# Stepwise changes to a minibinder against Nob1

The target is the endoribonuclease Nob1 from Ignisphaera.

Target sequence: MQGSPHKKKALVLDTAAFLAALQLLMYGIELYTPRSVVEEVKDFESVQRFQLSESIGRVKIEDPKHSFVSKAVEVARRHGVLERLSKTDLDVLALALQLSYQGYDVVVLTDDYVLQKILIELGLGFRPVKTRGVEKKRSEE

Starting binder sequence: QRLPELIGLPRAAAERRLERVLAIIDAEIAQAGEEGRRELRAERRAYERLMRRALRTVIRVYEYFDRRDRARQ

Predicted complex (target, then binder):
Amino acid sequence: MQGSPHKKKALVLDTAAFLAALQLLMYGIELYTPRSVVEEVKDFESVQRFQLSESIGRVKIEDPKHSFVSKAVEVARRHGVLERLSKTDLDVLALALQLSYQGYDVVVLTDDYVLQKILIELGLGFRPVKTRGVEKKRSEE
Amino acid sequence: QRLPELIGLPRAAAERRLERVLAIIDAEIAQAGEEGRRELRAERRAYERLMRRALRTVIRVYEYFDRRDRARQ
């Protein structure tokens, strides 16, 4: 039974968004991140000693299926940016695609302009984490 | 508007975490030697900044969704 315009909202966090710890304060929205992000943030354990364990418990850790990883790779290749995205970036994209396929209204939290560009091309929402003022509406390039 | 309701929970959560964590760090500072105090004070400031920035970001995310939901109606 599909067709509701009021989809559940899901946020997908990249590494920088996860380190910003907003998940400790976020309520009423489902929070997702791939395992590769969690593995990256563990490199910061000594400077995150009061928040890392709780942060991990506040998000749903979900590895995207291989089919969605393959789709993310294909889209990045088609747009000429595959070599500019890490494996973790591709997992974030793939998870966002997977959640969108599952019916979520998906927004990715990222400051990475390359990732933002691909999200726009995929029709997926994004929100910067460290906005400093007037939002830029068009590509700088 | 749901913004006042959505802001109340994150504010309370941030305040509780700040109180708890800063008290722990302050207790550690009281027991530290001169060399350890500088690092602990830096950590204290970093945690305050982290929570305040996290709260600001959460509010901006809620505002983004509110504006987007209104535009879709």

Every structure and outcome here is a computer prediction, and none has been measured in an experiment.

## Step 1: P10A

With P10A, in the binder's first helix, the modelled interaction gets stronger. The proline lies against target L25, which alanine only grazes, but binder L6 now reaches target Y27. Binder Y64 loses contact with target V107. Alanine generally suits a helix better than proline, so the gain may come from how this segment settles against the target. This design becomes the running best.

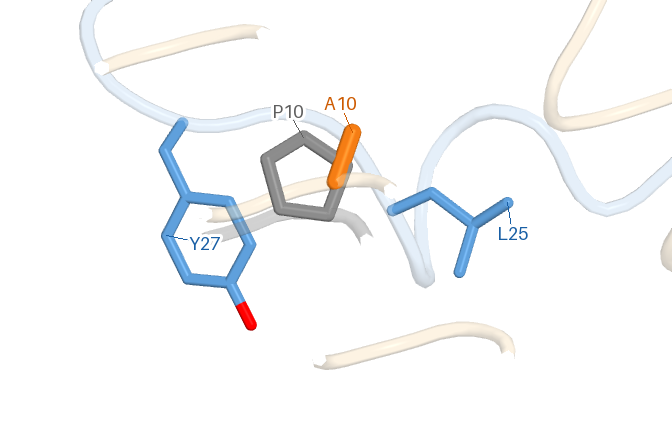
P10A beside target L25 and Y27, with the old side chain in gray, the new one in orange and target residues in blue. Throughout, dashed lines are the polar contacts of just the one model drawn; the text follows the consensus of the predictions, so the two can differ.

## Step 2: F65M

F65M, in the second helix, leaves predicted binding about level with the running best. Phenylalanine rests against target K9, L11, I29 and V107, and methionine keeps all of these but I29. A flexible nonpolar chain seems an adequate substitute for the ring on this largely hydrophobic patch. The change is not kept.

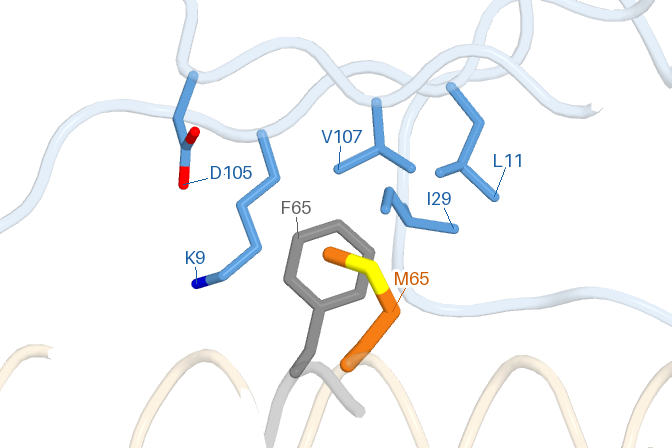
F65M with target K9, L11, I29 and V107.

## Step 3: F65K

The F65K variant is expected to be a much weaker binder. The model cannot place it on the target with confidence, so there are no new contacts to read. Since methionine is tolerated, the likely problem is lysine's positive charge, which would sit among target L11, I29 and V107 and close to target K9. F65 stays.

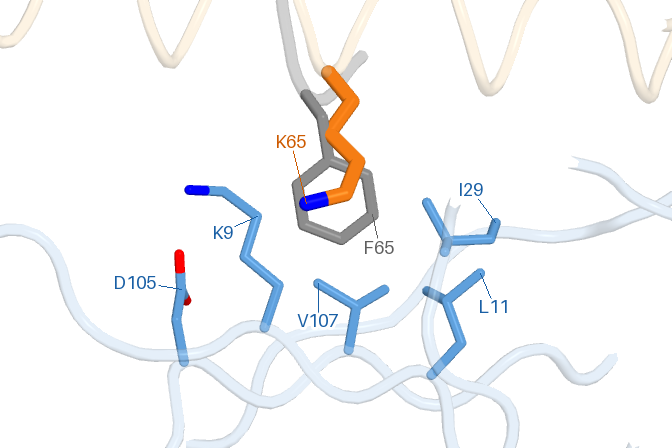
F65K with target K9, L11, I29 and V107.

## Step 4: E28N

E28N makes little difference to the modelled interaction. The first-helix glutamate forms a salt bridge with target R49, which the shorter, neutral asparagine hardly reaches. That bridge appears dispensable, perhaps because binder E43 also pairs with R49. The running best retains E28.

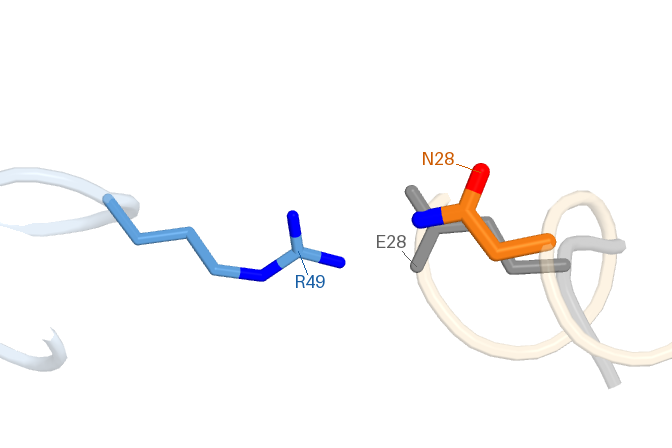
E28N next to target R49.

## Step 5: E43R+L50Q

The modelled interaction gets weaker with E43R+L50Q, both in the second helix. Arginine gives up the salt bridge to target R49 and finds no lasting partner. Leucine covers target A20 and A21, whereas polar glutamine only brushes target L19 and A20. Binder V21, I24 and I25 also lose their hold on target F50. Either the charge reversal or the poorer nonpolar fit could be responsible, and both changes are dropped.

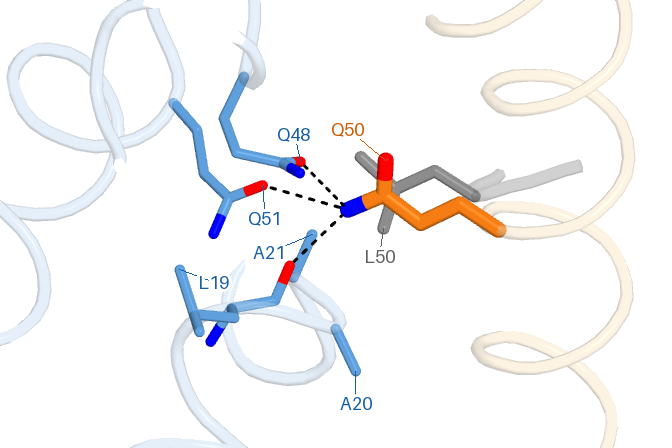
L50Q near target L19, A20 and A21.

## Step 6: A54W+Y62W

A54W+Y62W, also in the second helix, gives a far weaker predicted binder. The small alanine sits lightly beside target A20, A21, L22 and L25. Tryptophan there presses against target A20, A21 and Q51 and hydrogen-bonds to the A20 backbone, while binder L50 loses its contacts with A20 and A21.

At position 62, tryptophan lies against target M26, Y27 and I29 but lacks the tyrosine's hydrogen bond to the Y27 backbone. The bulky rings may disturb an existing fit, though their effects cannot be separated. Neither is kept.

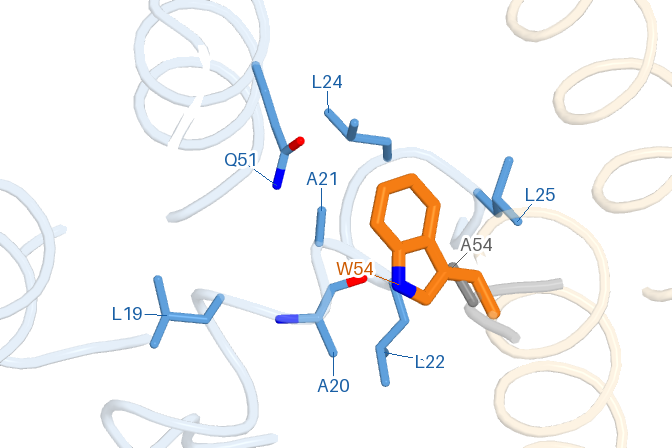
A54W among target A20, A21, L22, L25 and Q51.

## Step 7: E43I+A54K

Under E43I+A54K, the modelled interaction gets much weaker. Isoleucine cannot form the salt bridge to target R49 and makes no stable contact in its place. Lysine reaches target L22 and hydrogen-bonds to the target A20 backbone, but it brings length and charge into a nonpolar spot. The first helix also loses the links from binder R20 to target E54 and binder V21 to target F50.

As in step 6, a larger residue at binder position 54 may be crowding the interface, but again a second change clouds the reading. The pair is discarded.

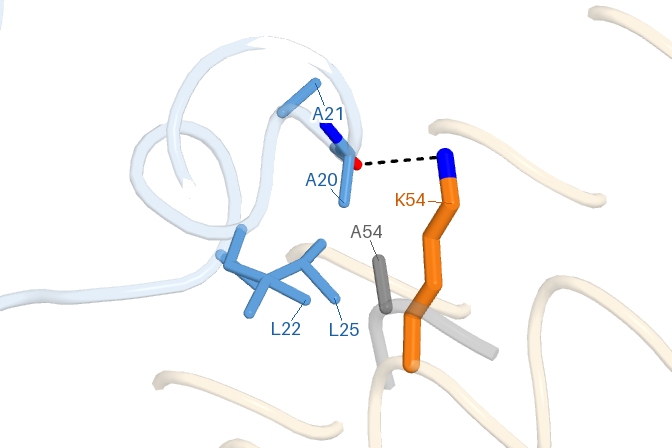
A54K beside target A20, A21, L22 and L25.

## Step 8: V58I+R60Y

Predicted binding falls sharply with V58I+R60Y in the second helix. Isoleucine meets the same target residues as valine: L22, L25 and M26. Tyrosine keeps the arginine's contact with target T131, adds target R127 and P128, and hydrogen-bonds to the P128 backbone. Binder D69 ends up near the like-charged target D105. That repulsion or the extra bulk might contribute, but the contacts do not clearly explain so large a loss. The running best is unchanged.

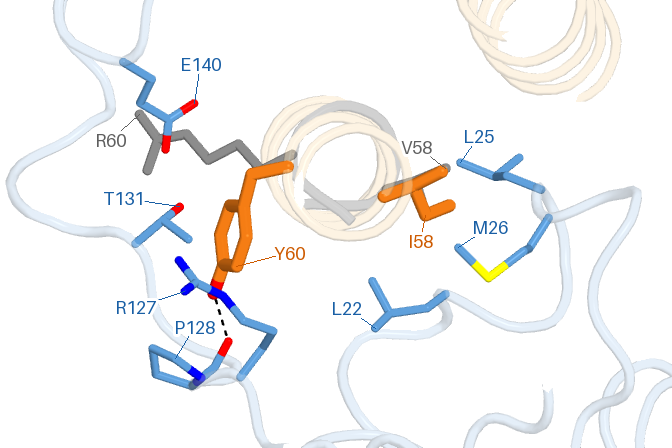
V58I and R60Y with target L22, L25, M26, R127, P128 and T131.

## Step 9: L22D+E39A

L22D+E39A is expected to bind about as well as the running best. Binder position 22, in the first helix, and position 39, in the second, have no consistent contact with the target before or after, which probably explains the tolerance. Neither change is carried forward.

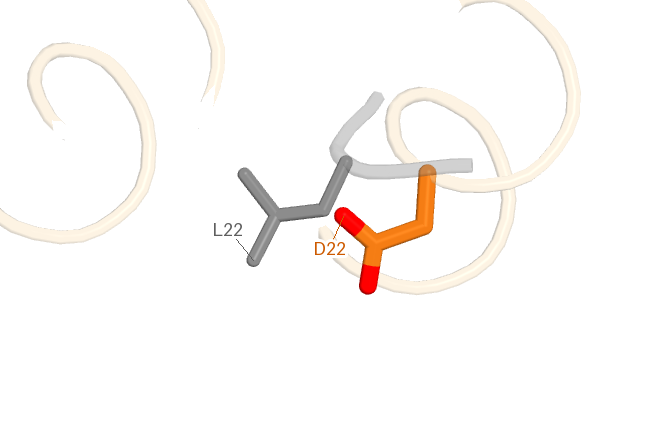
L22D, with no target residue near enough to be drawn.

## Step 10: E43P

E43P alone makes the modelled interaction much weaker. The salt bridge from this position to target R49 disappears, as does the one from binder E28, and binder T57 loses its packing against target V129. Proline both removes the charge and tends to distort a helix, so the damage may reflect either effect. E43 stays.

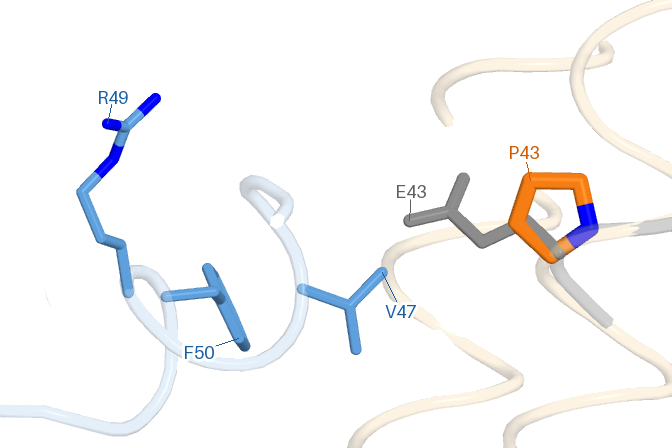
E43P near target R49 and F50.

## Step 11: R60N

With R60N, predicted binding holds roughly steady. Arginine lies along target T131 and asparagine only skims it, so this contact seems to contribute little. The large loss in step 8 is therefore unlikely to come simply from removing the arginine. R60 is retained.

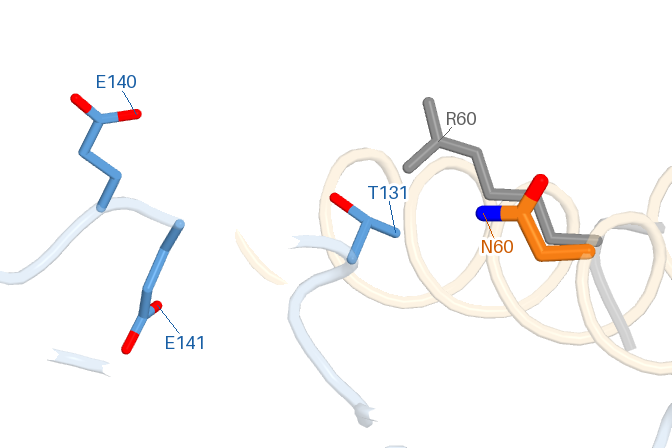
R60N near target T131.

## Step 12: A14L

A14L, in the first helix, has no clear effect on the modelled interaction. Both side chains contact target L25. Binder M51 gains contacts with target L24 and L25, while binder T57 loses one with target L22. There appears to be room for a larger nonpolar residue but no benefit from it, and A14 remains.

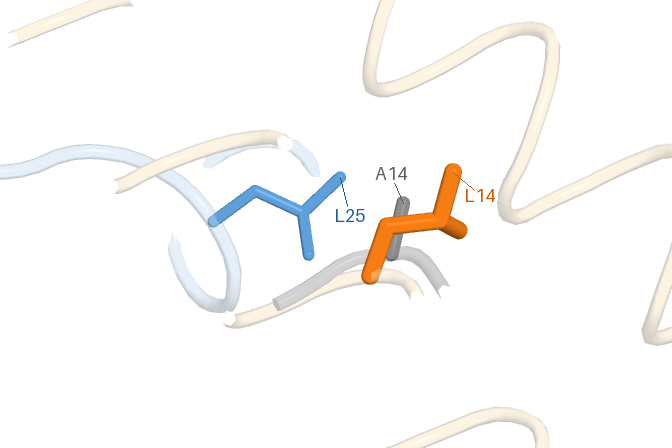
A14L against target L25.

## Step 13: R17Q+L22N

The R17Q+L22N variant, with both changes in the first helix, is expected to be a stronger binder. Glutamine keeps the arginine's contact with target L24 but gives up its salt bridge to target E54. Binder R20, which also pairs with E54, now lies against it and hydrogen-bonds to the target F50 backbone. Binder E43 gains contact with F50 too.

Binder position 22 stays clear of the target as either leucine or asparagine. Removing a neighboring arginine may let R20 settle better, but neither change is tested alone. Both join P10A in the running best.

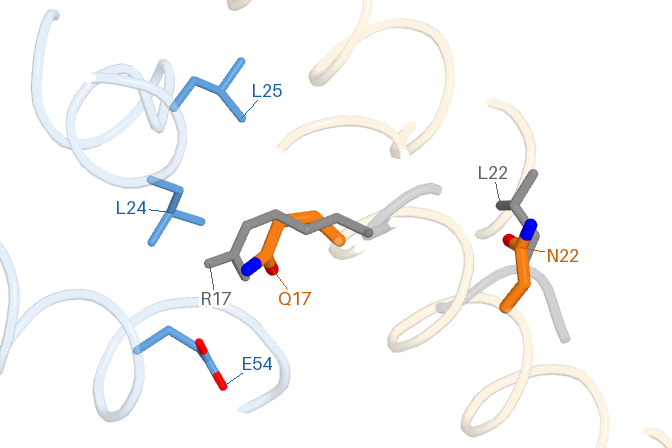
R17Q and L22N, with target L24, L25 and E54.

## Step 14: Q17R+V61I

The modelled interaction stays about the same with Q17R+V61I. The restored arginine regains the salt bridge to target E54 and hydrogen-bonds to the target L24 backbone, but it sits near the positive target R58. Binder R20 loses the contacts it gained in step 13. In the second helix, isoleucine keeps the valine's contact with target M26 and trades target L11 for L109.

Gains and losses may cancel, and the result cautions against crediting step 13 to glutamine alone. The pair is not adopted.

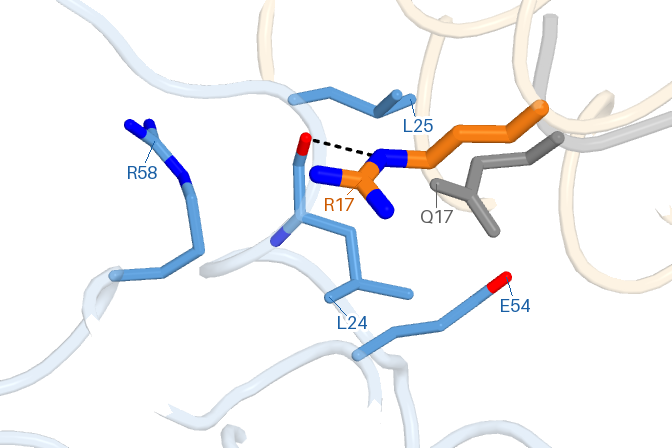
Q17R with target L24, E54 and R58.

## Step 15: M51L

M51L, in the second helix, leaves predicted binding essentially unchanged. Methionine lightly touches target A21 and L25, and leucine just reaches L25. Exchanging nonpolar residues at such a marginal contact seems to matter little. M51 stays.

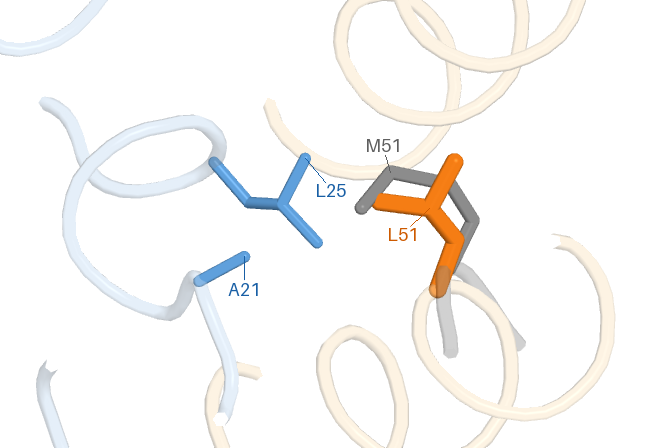
M51L near target A21 and L25.

## Step 16: R56Q

Predicted binding is much the same after R56Q. The second-helix arginine has no regular target partner, whereas glutamine forms a hydrogen bond to target T131. A polar contact at the rim may offer little over bonding to water. The change is left out.

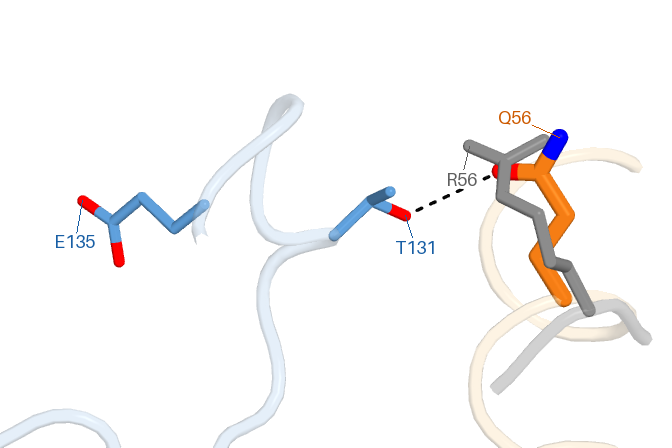
R56Q near target T131.

## Step 17: A10Q+L55F

With A10Q+L55F, the design is expected to be a much weaker binder. Where alanine grazes target L25, glutamine hydrogen-bonds to the target Y27 backbone. Position 55, in the second helix, only skims target L25 as either leucine or phenylalanine.

Meanwhile binder L9, A13 and Q17 lose their contacts with target Y27, L25 and L24, respectively. One or both larger side chains may be shifting the first helix off this loop region, at a cost the new hydrogen bond cannot repay. Both are rejected.

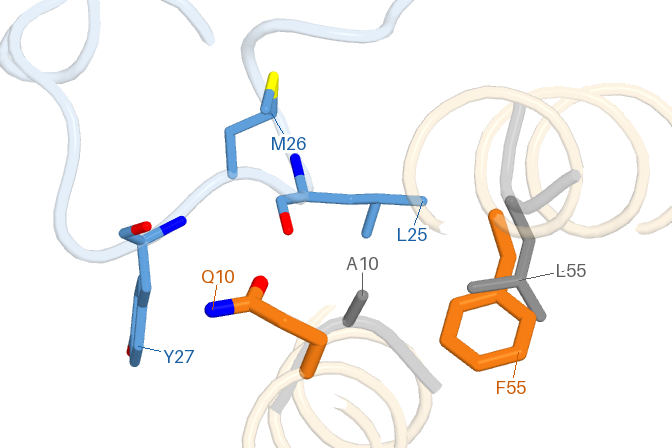
A10Q and L55F with target L25, M26 and Y27.

## Step 18: A10P+F65M

A10P+F65M makes the modelled interaction weaker. Proline, like alanine, makes only slight contact with target L25 here, and binder L9 loses target Y27. Methionine again keeps target K9, L11 and V107 but misses I29. Steps 1 and 2 point to the proline as the likelier cause, although they test these positions in earlier designs. Neither change is kept.

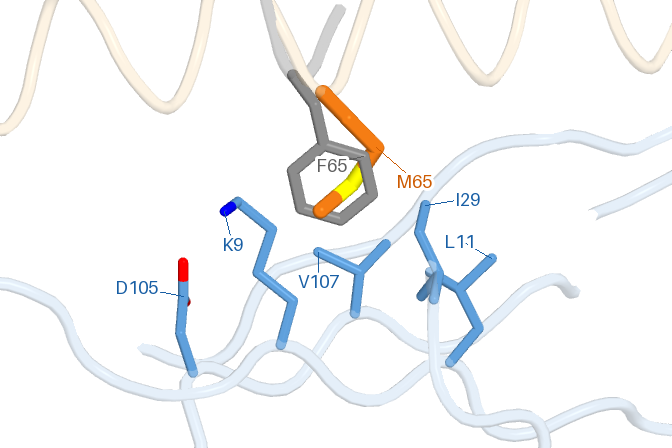
F65M with target K9, L11, I29 and V107.

## The final design

The best design overall is the one from step 13, carrying P10A+R17Q+L22N. It is expected to be a much stronger binder than the starting design, and its interface is predicted with confidence.

Final binder sequence: QRLPELIGLARAAAERQLERVNAIIDAEIAQAGEEGRRELRAERRAYERLMRRALRTVIRVYEYFDRRDRARQ

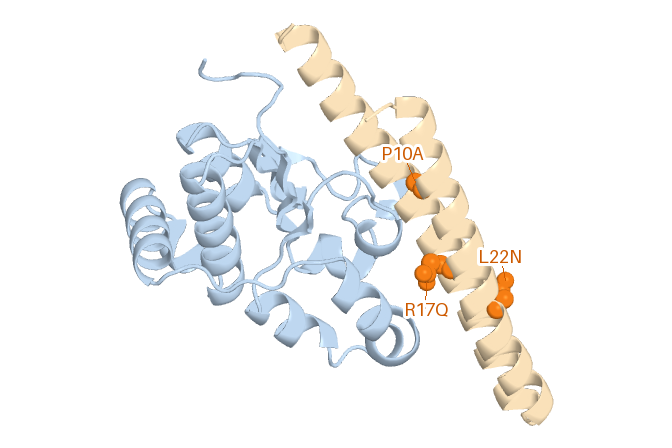
The final complex, with the target in pale blue, the binder in pale orange and the side chains that differ from the start as orange spheres.

## What this target wants from a binder

The predictions favor nonpolar coverage by both helices. In the first, binder L6, L9, A13 and A14 cover target L25 and Y27, with alanine preferred to proline at position 10. Binder V21, I24 and I25 gather around target F50, joined by Y47 from the second helix. Further along that helix, binder L50 covers target A20 and A21, while binder T57, V58, V61 and Y62 meet the surface around target L22 and M26. Binder position 65 needs a hydrophobic side chain for target L11 and V107: phenylalanine or methionine serves, while lysine is strongly disfavored.

Polar contacts border these patches. Binder R20 pairs with target E54, binder R68 and R72 with target D105, and binder D69 with target K9, though none is tested directly. Binder T57 and Y62 hydrogen-bond to the target backbone. Glutamate is the safest choice at binder position 43, facing target R49, since every variant replacing it has weaker predicted binding. Binder positions 14, 22, 28, 39, 51 and 56 appear more forgiving.

The models argue against proline at binder positions 10 and 43. Less firmly, because the evidence comes from paired changes, they favor keeping position 54 small and position 50 nonpolar, and avoiding added bulk around target L25 and M26. A new hydrogen bond does not by itself predict a stronger binder, especially when existing nonpolar contacts are lost.